Target, osmotically inducible protein C: MAHGTAHIGRDTYRTDIDVSGHRLVADEPTALGGADAGPAPYDLILAGLGACTAITLRMYADRKDWPLDSVDVALRTVKGEHGLEIKRTLTLAGLDEEQRAQLADVAERTPVTLTLKGGLPIHTTLA

Starting nanobody, numbered sequentially along the chain: EVQLLESGGGEVQPGGSLRLSCAASGFELDEYETSWYRQAPGKQREWVSEINPSGTTDYAESVKGRFTISRDNAKNTLYLQMSSLRAEDTAVYYCAKFSFPDDFHFKEHWGQGTLVTVKP

Co-folded model of the target and the binder:
């Protein structure tokens, strides 16, 4: 179960975040009026997807005793006619081509990948 | 509620064959990666073979060409056909179901195992 809080005061746009006991700072780049003290909101979406991708592929390879040396996940958002898209590129060291193809297929089915593809309901209340 | 029950283990001569079965309940085999693992005395559990939801199979190098994983979706049963058995194949064999992390926790389910002994 993931749990988080975010706090922003008058310092534009430093946001202090706690997620499951881990502290992060988010902001906006100076071009958008922020102080660039940390990643922007969409950078954090890419961070979450990157972490899920890398961790899941590591777990998958380890349980099969595959000689995976490293996973590098390159991510960027792009704007298309139908809205925002994410391009994901995997570099997988230590595996043969068949193994790399299997991990690429696994990447399409990781939990955060599926969540971003399908969305989640969000329910807002005022305290 | 998820249960995995292995059977078909036993004693066999080198070069012999055995077919292991894993009866699954509480989930559908064709929706998850399911695998065979084995643990020889004094050794760590090692991966043997896997079949994914689309039916693609994979094998450890040590068993490639000798073992075949398959499943029967109507019986919800996973199989491991073992042939050309060797002494080093002696182990307790387990079937396992793994889910990718959901809500940030990886889930594993294991059977109790079935013993395969290859004797000279």
């Amino acid at each position: 179960m993931a749990h988080g809080t975010a706090h922003i005061g008058r310092d534009t746009y430093r946001t202090d975040i706690d997620v499951s006991g881990h502290r992060l700072v988010a902001d906006e780049p100076t071009a958008l009026g922020g102080a660039d003290a940390g990643p922007a909101p969409y950078d954090l979406i890419l961070a979450g997807l990157g972490a899920c991708t890398a961790i899941t592929l590591r777990m998958y390879a380890d349980r099969k005793d595959w000689p995976l040396d490293s996973v590098d996940v390159a991510l960027r958002t792009v704007k298309g006619e139908h809205g925002l898209e994410i391009k994901r590129t995997l570099t997988l060291a230590g595996l043969d081509e068949e193994q790399r193809a299997q991990l690429a297929d696994v990447a399409e089915r990781t939990p955060v990948t599926l969540t971003l593809k399908g969305g989640l309901p969000i329910h807002t209340t005022l305290a | 509620e998820v249960q995995l029950l292995e059977s078909g283990g036993g004693e066999v001569q080198p070069g012999g064959s055995l077919r292991l079965s894993c009866a699954a309940s509480g989930f559908e085999l064709d929706e998850y990666e399911t695998s065979w693992y084995r643990q020889a005395p004094g050794k760590q559990r090692e991966w043997v073979s896997e079949i994914n939801p689309s039916g693609t199979t994979d094998y450890a190098e040590s068993v490639k060409g000798r073992f075949t994983i398959s499943r029967d979706n109507a019986k919800n049963t996973l199989y491991l056909q073992m042939s050309s058995l060797r002494a080093e194949d002696t182990a307790v064999y387990y079937c396992a179901k793994f889910s990718f992390p959901d809500d940030f926790h990886f889930k594993e389910h294991w059977g109790q195992g079935t013993l395969v002994t290859v004797k000279p």

Every structure and binding outcome here is a prediction from a modeled interface, computed rather than measured.

## Mutant 1

What does E33G/E50Q/D103M do to the starting nanobody?

Result: It is predicted to weaken binding, so the starting design remains the current lead. In that design, binder E33 forms a salt bridge with target R109, binder E50 pairs with target R63 and K64, and binder D103 hydrogen-bonds to the backbone of target M1. The mutant cannot be placed reliably, but removing acids that face a basic surface is a plausible cost.

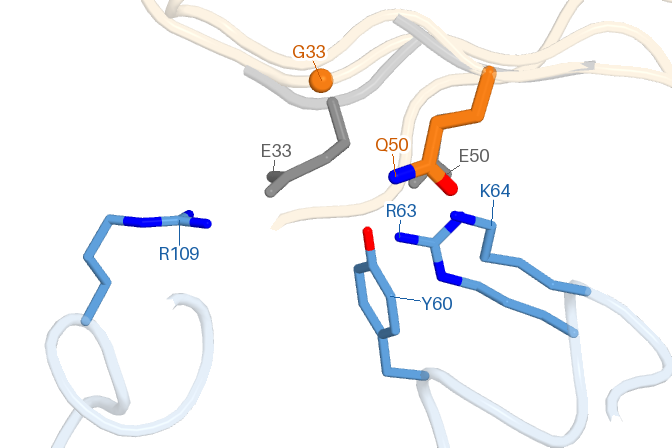
E50Q and E33G are laid onto the earlier pose, with old side chains gray, new ones orange and target Y60, R63, K64 and R109 blue. Throughout, dashed lines are the polar contacts of just the one model drawn; the text counts only contacts that most of the models share.

## Mutant 2

How does N52H/F100R/D102L compare with the current lead?

Result: Predicted binding weakens, and the mutations are dropped. Binder N52 and D102 only graze the target, whereas F100 rests against target T56, Y60, V106 and P111. A charged arginine probably suits that largely nonpolar patch poorly, although the mutant's pose is uncertain and no mutation is isolated.

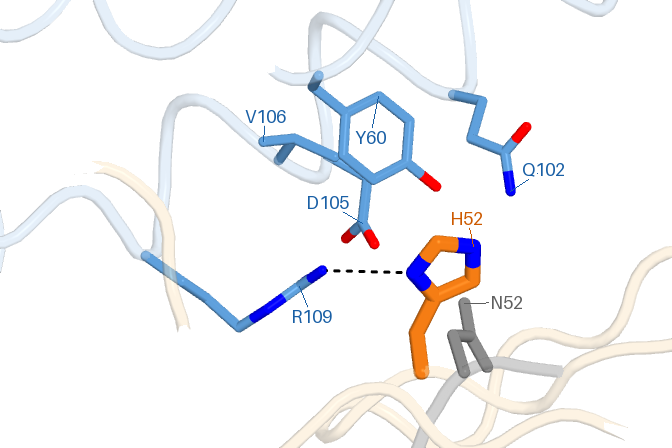
N52H is shown with target Y60, Q102, D105, V106 and R109.

## Mutant 3

What happens with P53I alone, in CDR2?

Result: Predicted binding is essentially unchanged, and the current lead stays. Neither proline nor isoleucine holds a lasting contact with the target here. A salt bridge appears between binder E33 and target R63, without evident benefit.

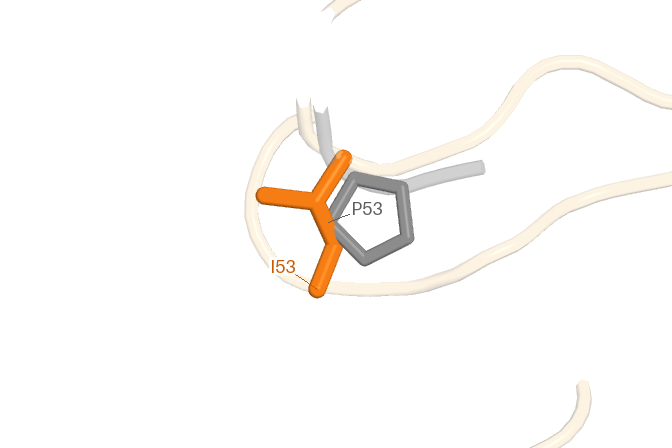
P53I is shown with no target residue near enough to draw.

## Mutant 4

Does lengthening a CDR3 acid with D103E matter?

Result: It makes little difference to predicted binding and is not kept. Binder D103 lies against target M1 and hydrogen-bonds to its backbone, while glutamate only brushes target M1 and A2. That hydrogen bond therefore seems to contribute little.

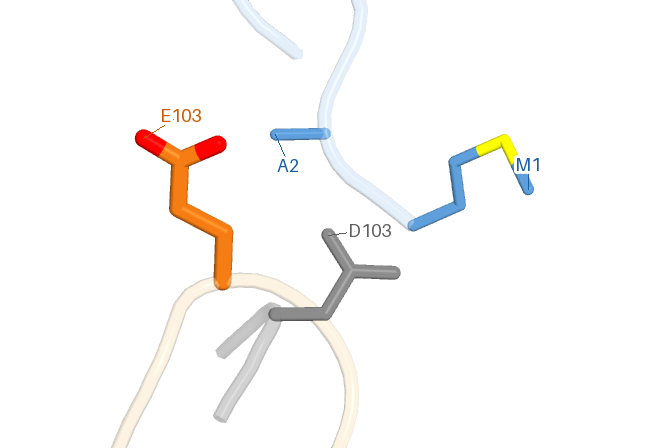
D103E appears beside target M1 and A2.

## Mutant 5

What comes of combining E33D/P53I/F100L/P101D?

Result: Binding is predicted to stay about level, leaving the current lead in place. Binder D33 forms salt bridges with target R63 and R109, and binder I53 just reaches the latter. Binder L100 keeps only target P111 from the phenylalanine's broad patch, and binder D101 loses the proline's contact with that residue. Better charge pairing may offset poorer packing.

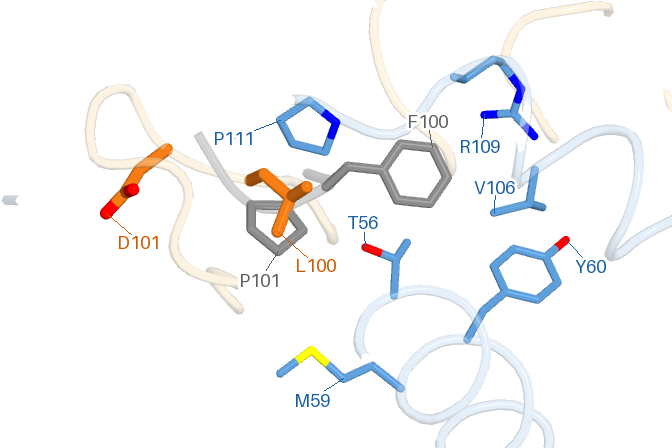
F100L and P101D are drawn with target T56, M59, Y60, V106, R109 and P111.

## Mutant 6

How does the interface respond to F98L in CDR3?

Result: The mutation is predicted to strengthen binding, and this mutant becomes the current lead. Where binder F98 leaned on target R63, leucine meets target Y60, and the pose shifts. Binder H105 gains packing with target I55 and a hydrogen bond to target T56.

There are costs: binder E33 leaves target Y60 and nears the like-charged target D105, and binder Y37 loses its hydrogen bond to the backbone of target R63. The smaller side chain may let CDR3 settle well enough to outweigh them.

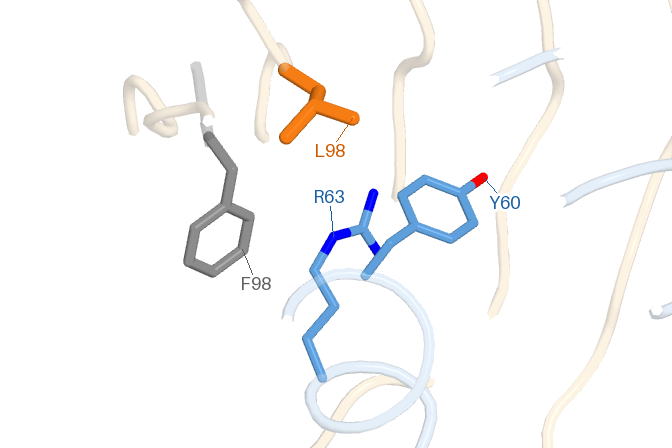
F98L is shown with target Y60 and R63.

## Mutant 7

With L98 in place, what does E33D/P101D/H105L/F106L do?

Result: Predicted binding strengthens, and all four mutations carry forward. The shorter binder D33 keeps the salt bridge to target R109 without crowding target D105. Binder L105 gives up the histidine's hydrogen bond and nestles against target I55, M59 and P111, a nonpolar setting that suits leucine.

Binder L106 retains target M59 and Y60 while trading R63 for T56, and binder position 101 stays marginal. Less repulsion and better hydrophobic fit could both contribute.

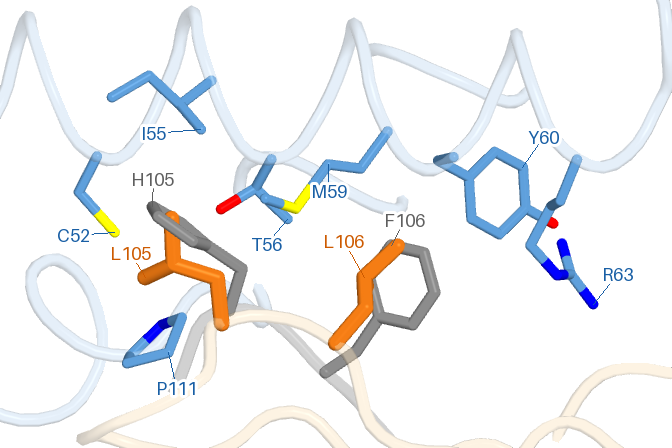
H105L and F106L appear among target I55, T56, M59, Y60, R63 and P111.

## Mutant 8

What is the effect of P53G/D58H/L106F/E108W?

Result: Binding is predicted to weaken sharply, and the current lead stands. The set removes two salt-bridging acids, binder D58 opposite target K64 and binder E108 opposite target R63. It also adds flexibility at binder position 53 and bulk at 106. Lost charge pairing is a reasonable suspect, but no dependable pose is available to check it.

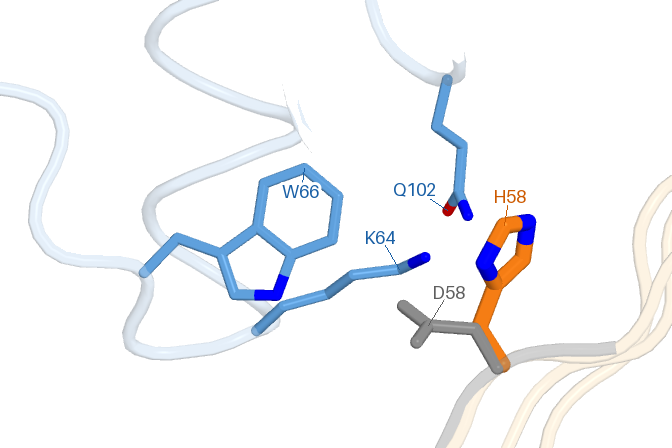
D58H is overlaid on the earlier pose with target K64, W66 and Q102.

## Mutant 9

What if D33N replaces an acid with its amide?

Result: This single mutation is predicted to weaken binding greatly, so D33 stays. The binder's salt bridge to target R109 becomes a hydrogen bond. Asparagine is nearly the same size as aspartate but neutral, which points to the negative charge as the important feature.

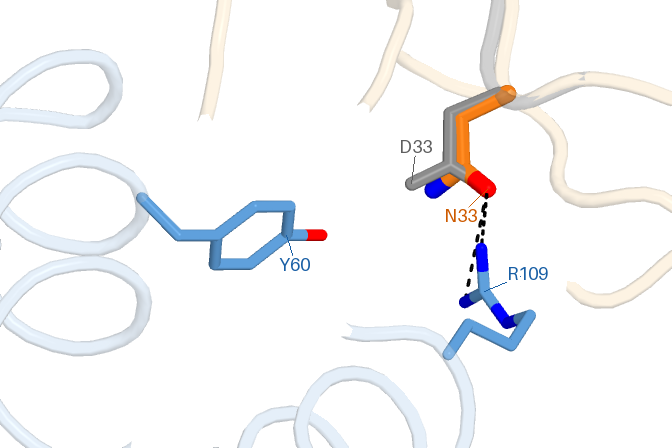
D33N is drawn with target Y60 and R109.

## Mutant 10

How does S35I/D58P/D102Y/L106I fare?

Result: It is predicted to weaken binding and is set aside. Binder P58 loses the salt bridge to target K64, which binder I35 only skims. Binder Y102 gains packing with target M1, and binder I106 with target R63. However, that arginine loses its hydrogen bond, salt bridge and packing with binder Y37, E50 and L98, respectively. The added packing apparently cannot replace this disrupted network.

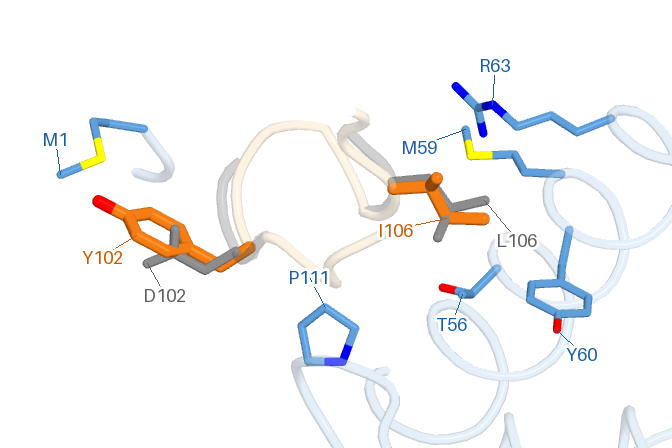
L106I and D102Y are shown with target M1, T56, M59, Y60, R63 and P111.

## Mutant 11

What follows from T56V/D58S/D102V in the binder?

Result: The trio is predicted to strengthen binding and joins the current lead. Binder V56 rests on target Q102, where threonine had no stable contact. Binder S58 holds target K64 through a hydrogen bond in place of a salt bridge, and binder V102 remains at the fringe of target P111. The new packing may help, though its share is not isolated, and charge at binder position 58 appears dispensable.

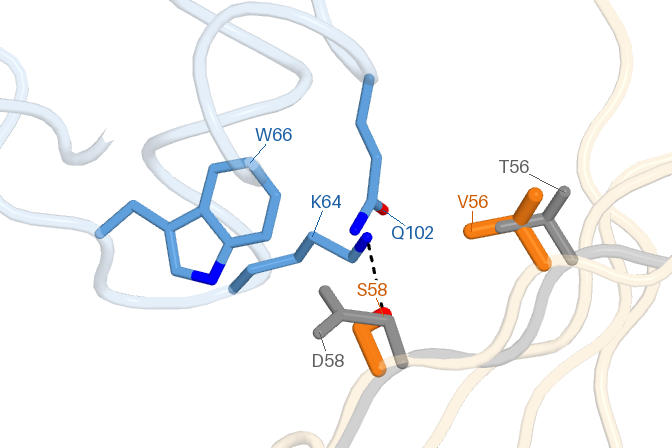
D58S and T56V appear with target K64, W66 and Q102.

## Mutant 12

Where does V56W/F100H/L105I/L106D take the design?

Result: Predicted binding falls steeply, and none of the mutations is kept. In the current lead, F100, L105 and L106 cover a patch that includes target I55, M59, Y60, V106 and P111. Burying aspartate and the more polar histidine there is probably costly, and tryptophan may crowd target Q102. These remain guesses because the mutant has no trustworthy pose.

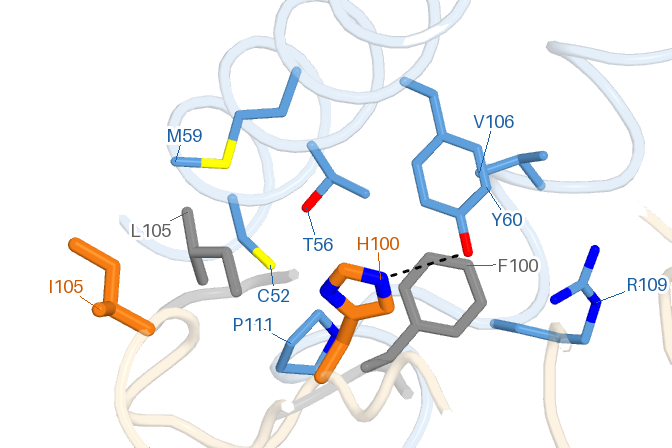
F100H and L105I are drawn with target C52, T56, M59, Y60, V106, R109 and P111.

## Mutant 13

What does T57Y/S58L/L98Q/L105W change?

Result: The combination is predicted to weaken binding, so the current lead is retained. Binder L58 exchanges the hydrogen bond to target K64 for packing with target W66, E98, Q99 and Q102. Binder Q98 bonds to that lysine but gives up packing with target Y60 and R63. Binder W105 reaches target C52 while losing M59 and P111, and binder Y57 finds no lasting partner.

Target R63 also loses its links to binder Y37 and E50, as in mutant 10. Gains at the edge seem not to repay losses at the center.

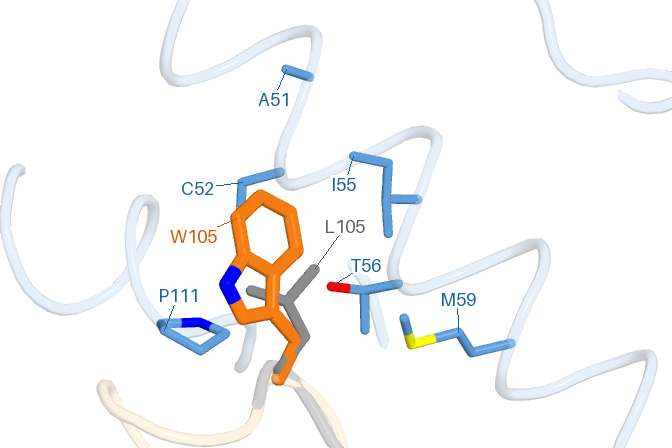
L105W is shown with target A51, C52, I55, T56, M59 and P111.

## Mutant 14

How does the nanobody respond to S35E/S58D/L98I/D101Y?

Result: Much weaker binding is predicted, and the set is discarded. With no reliable pose, the contacts cannot explain why. Earlier leads carried D58, and binder position 101 hardly meets the target. Suspicion therefore falls tentatively on the longer E35 and the beta-branched I98, both at binder positions next to target R63.

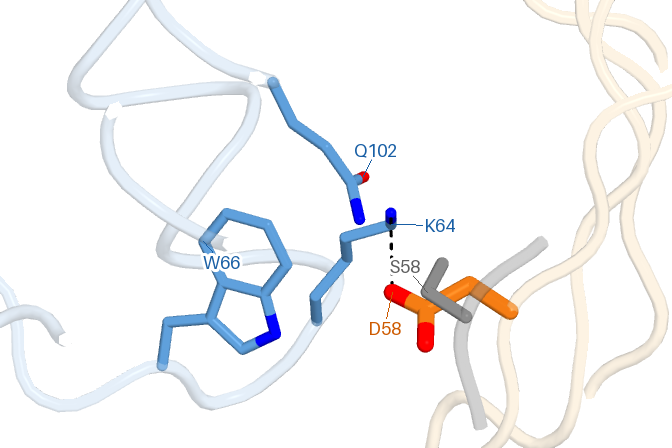
S58D appears with target K64, W66 and Q102.

## Mutant 15

Does trimming a side chain with D101A have an effect?

Result: Predicted binding holds about steady, and the current lead keeps D101. Either residue makes only glancing contact with target P111, so this charge seems unimportant. Binder D103 loses its hydrogen bond to target M1 at little apparent cost, echoing mutant 4.

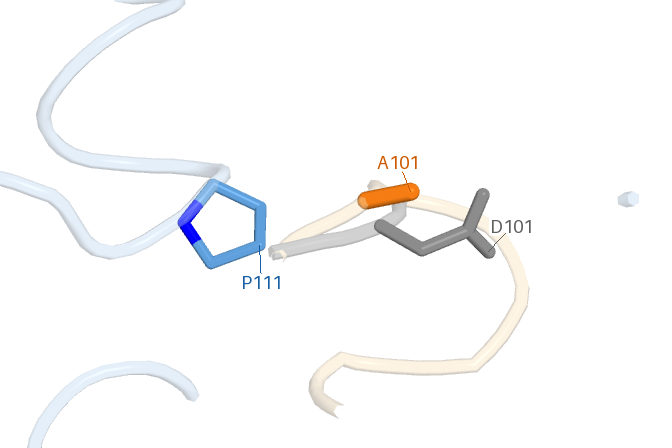
D101A is drawn beside target P111.

## Mutant 16

What does E28T/P53I/F104T, with one mutation in each CDR, do?

Result: It is predicted to strengthen binding, making this mutant the current lead. The contacts offer no clear reason. Before and after, binder position 28 has no stable partner, 53 lies against target R109, and 104 lightly touches target M59. P53I was neutral alone in the starting design, so it cannot simply be given the credit.

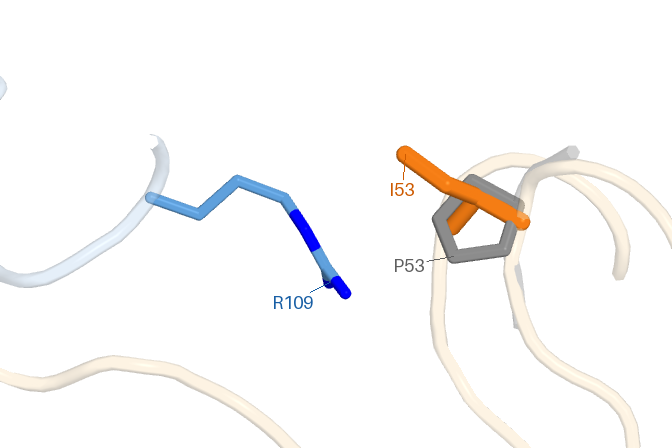
P53I is shown with target R109.

## Mutant 17

What is the outcome of N52H/V102H/D103L?

Result: Binding is predicted to weaken markedly, and the current lead is unchanged. Binder H52 gains hydrogen bonds and packing with target D105 and R109, while binder H102 stays peripheral. Binder L103 still touches target M1 but loses the hydrogen bond, and binder V56 comes away from target Q102.

Losing the M1 bond cost little before, so the contacts do not readily explain so large a drop. Histidine at binder position 52, also present in mutant 2, may fit poorly despite its added contacts.

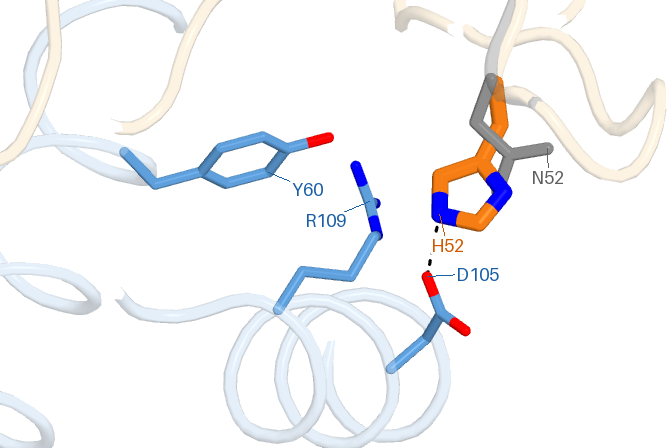
N52H appears with target Y60, D105 and R109.

## The final design

The best design overall is mutant 16, which carries E28T/E33D/P53I/T56V/D58S/F98L/P101D/D102V/F104T/H105L/F106L. It is predicted to bind far more strongly than the starting nanobody, with moderate confidence in the modeled interface.

Final sequence: EVQLLESGGGEVQPGGSLRLSCAASGFTLDEYDTSWYRQAPGKQREWVSEINISGVTSYAESVKGRFTISRDNAKNTLYLQMSSLRAEDTAVYYCAKLSFDVDTLLKEHWGQGTLVTVKP

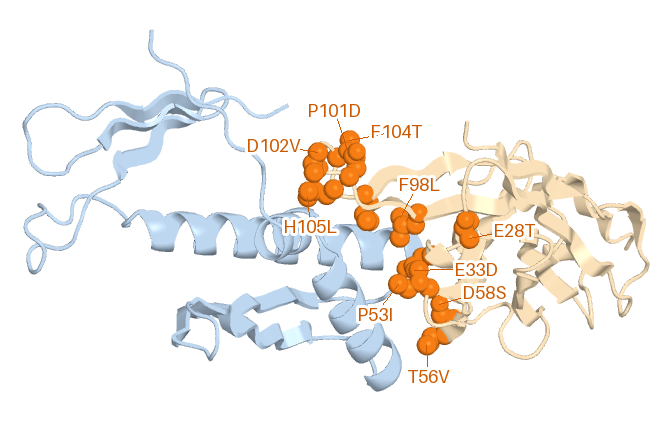
The whole final complex shows the target in pale blue and the binder in pale orange, with side chains that differ from the start as orange spheres.

## What this target wants

The predictions favor acids facing the target's basic residues. Binder D33 opposite target R109 has the most direct support. Binder E50 pairs with target R63 and K64, and binder E108 with target R63. Hydrogen bonds complete the network, from binder S35 and Y37 to target R63 and from binder S58 to target K64.

They also favor a hydrophobic CDR3 face, with leucines at 98, 105 and 106 and phenylalanine at 100, covering target I55, T56, M59, Y60, V106 and P111. Of these, only L98 shows its benefit in isolation. Binder I53 and V56 add packing against target R109 and Q102, respectively, while binder position 101 appears tolerant.

Above all, the predictions argue against neutralizing binder position 33. Less directly, the combined mutants warn against polar or charged residues in the hydrophobic face, histidine at binder position 52, and extra packing gained at the expense of the network around target R63.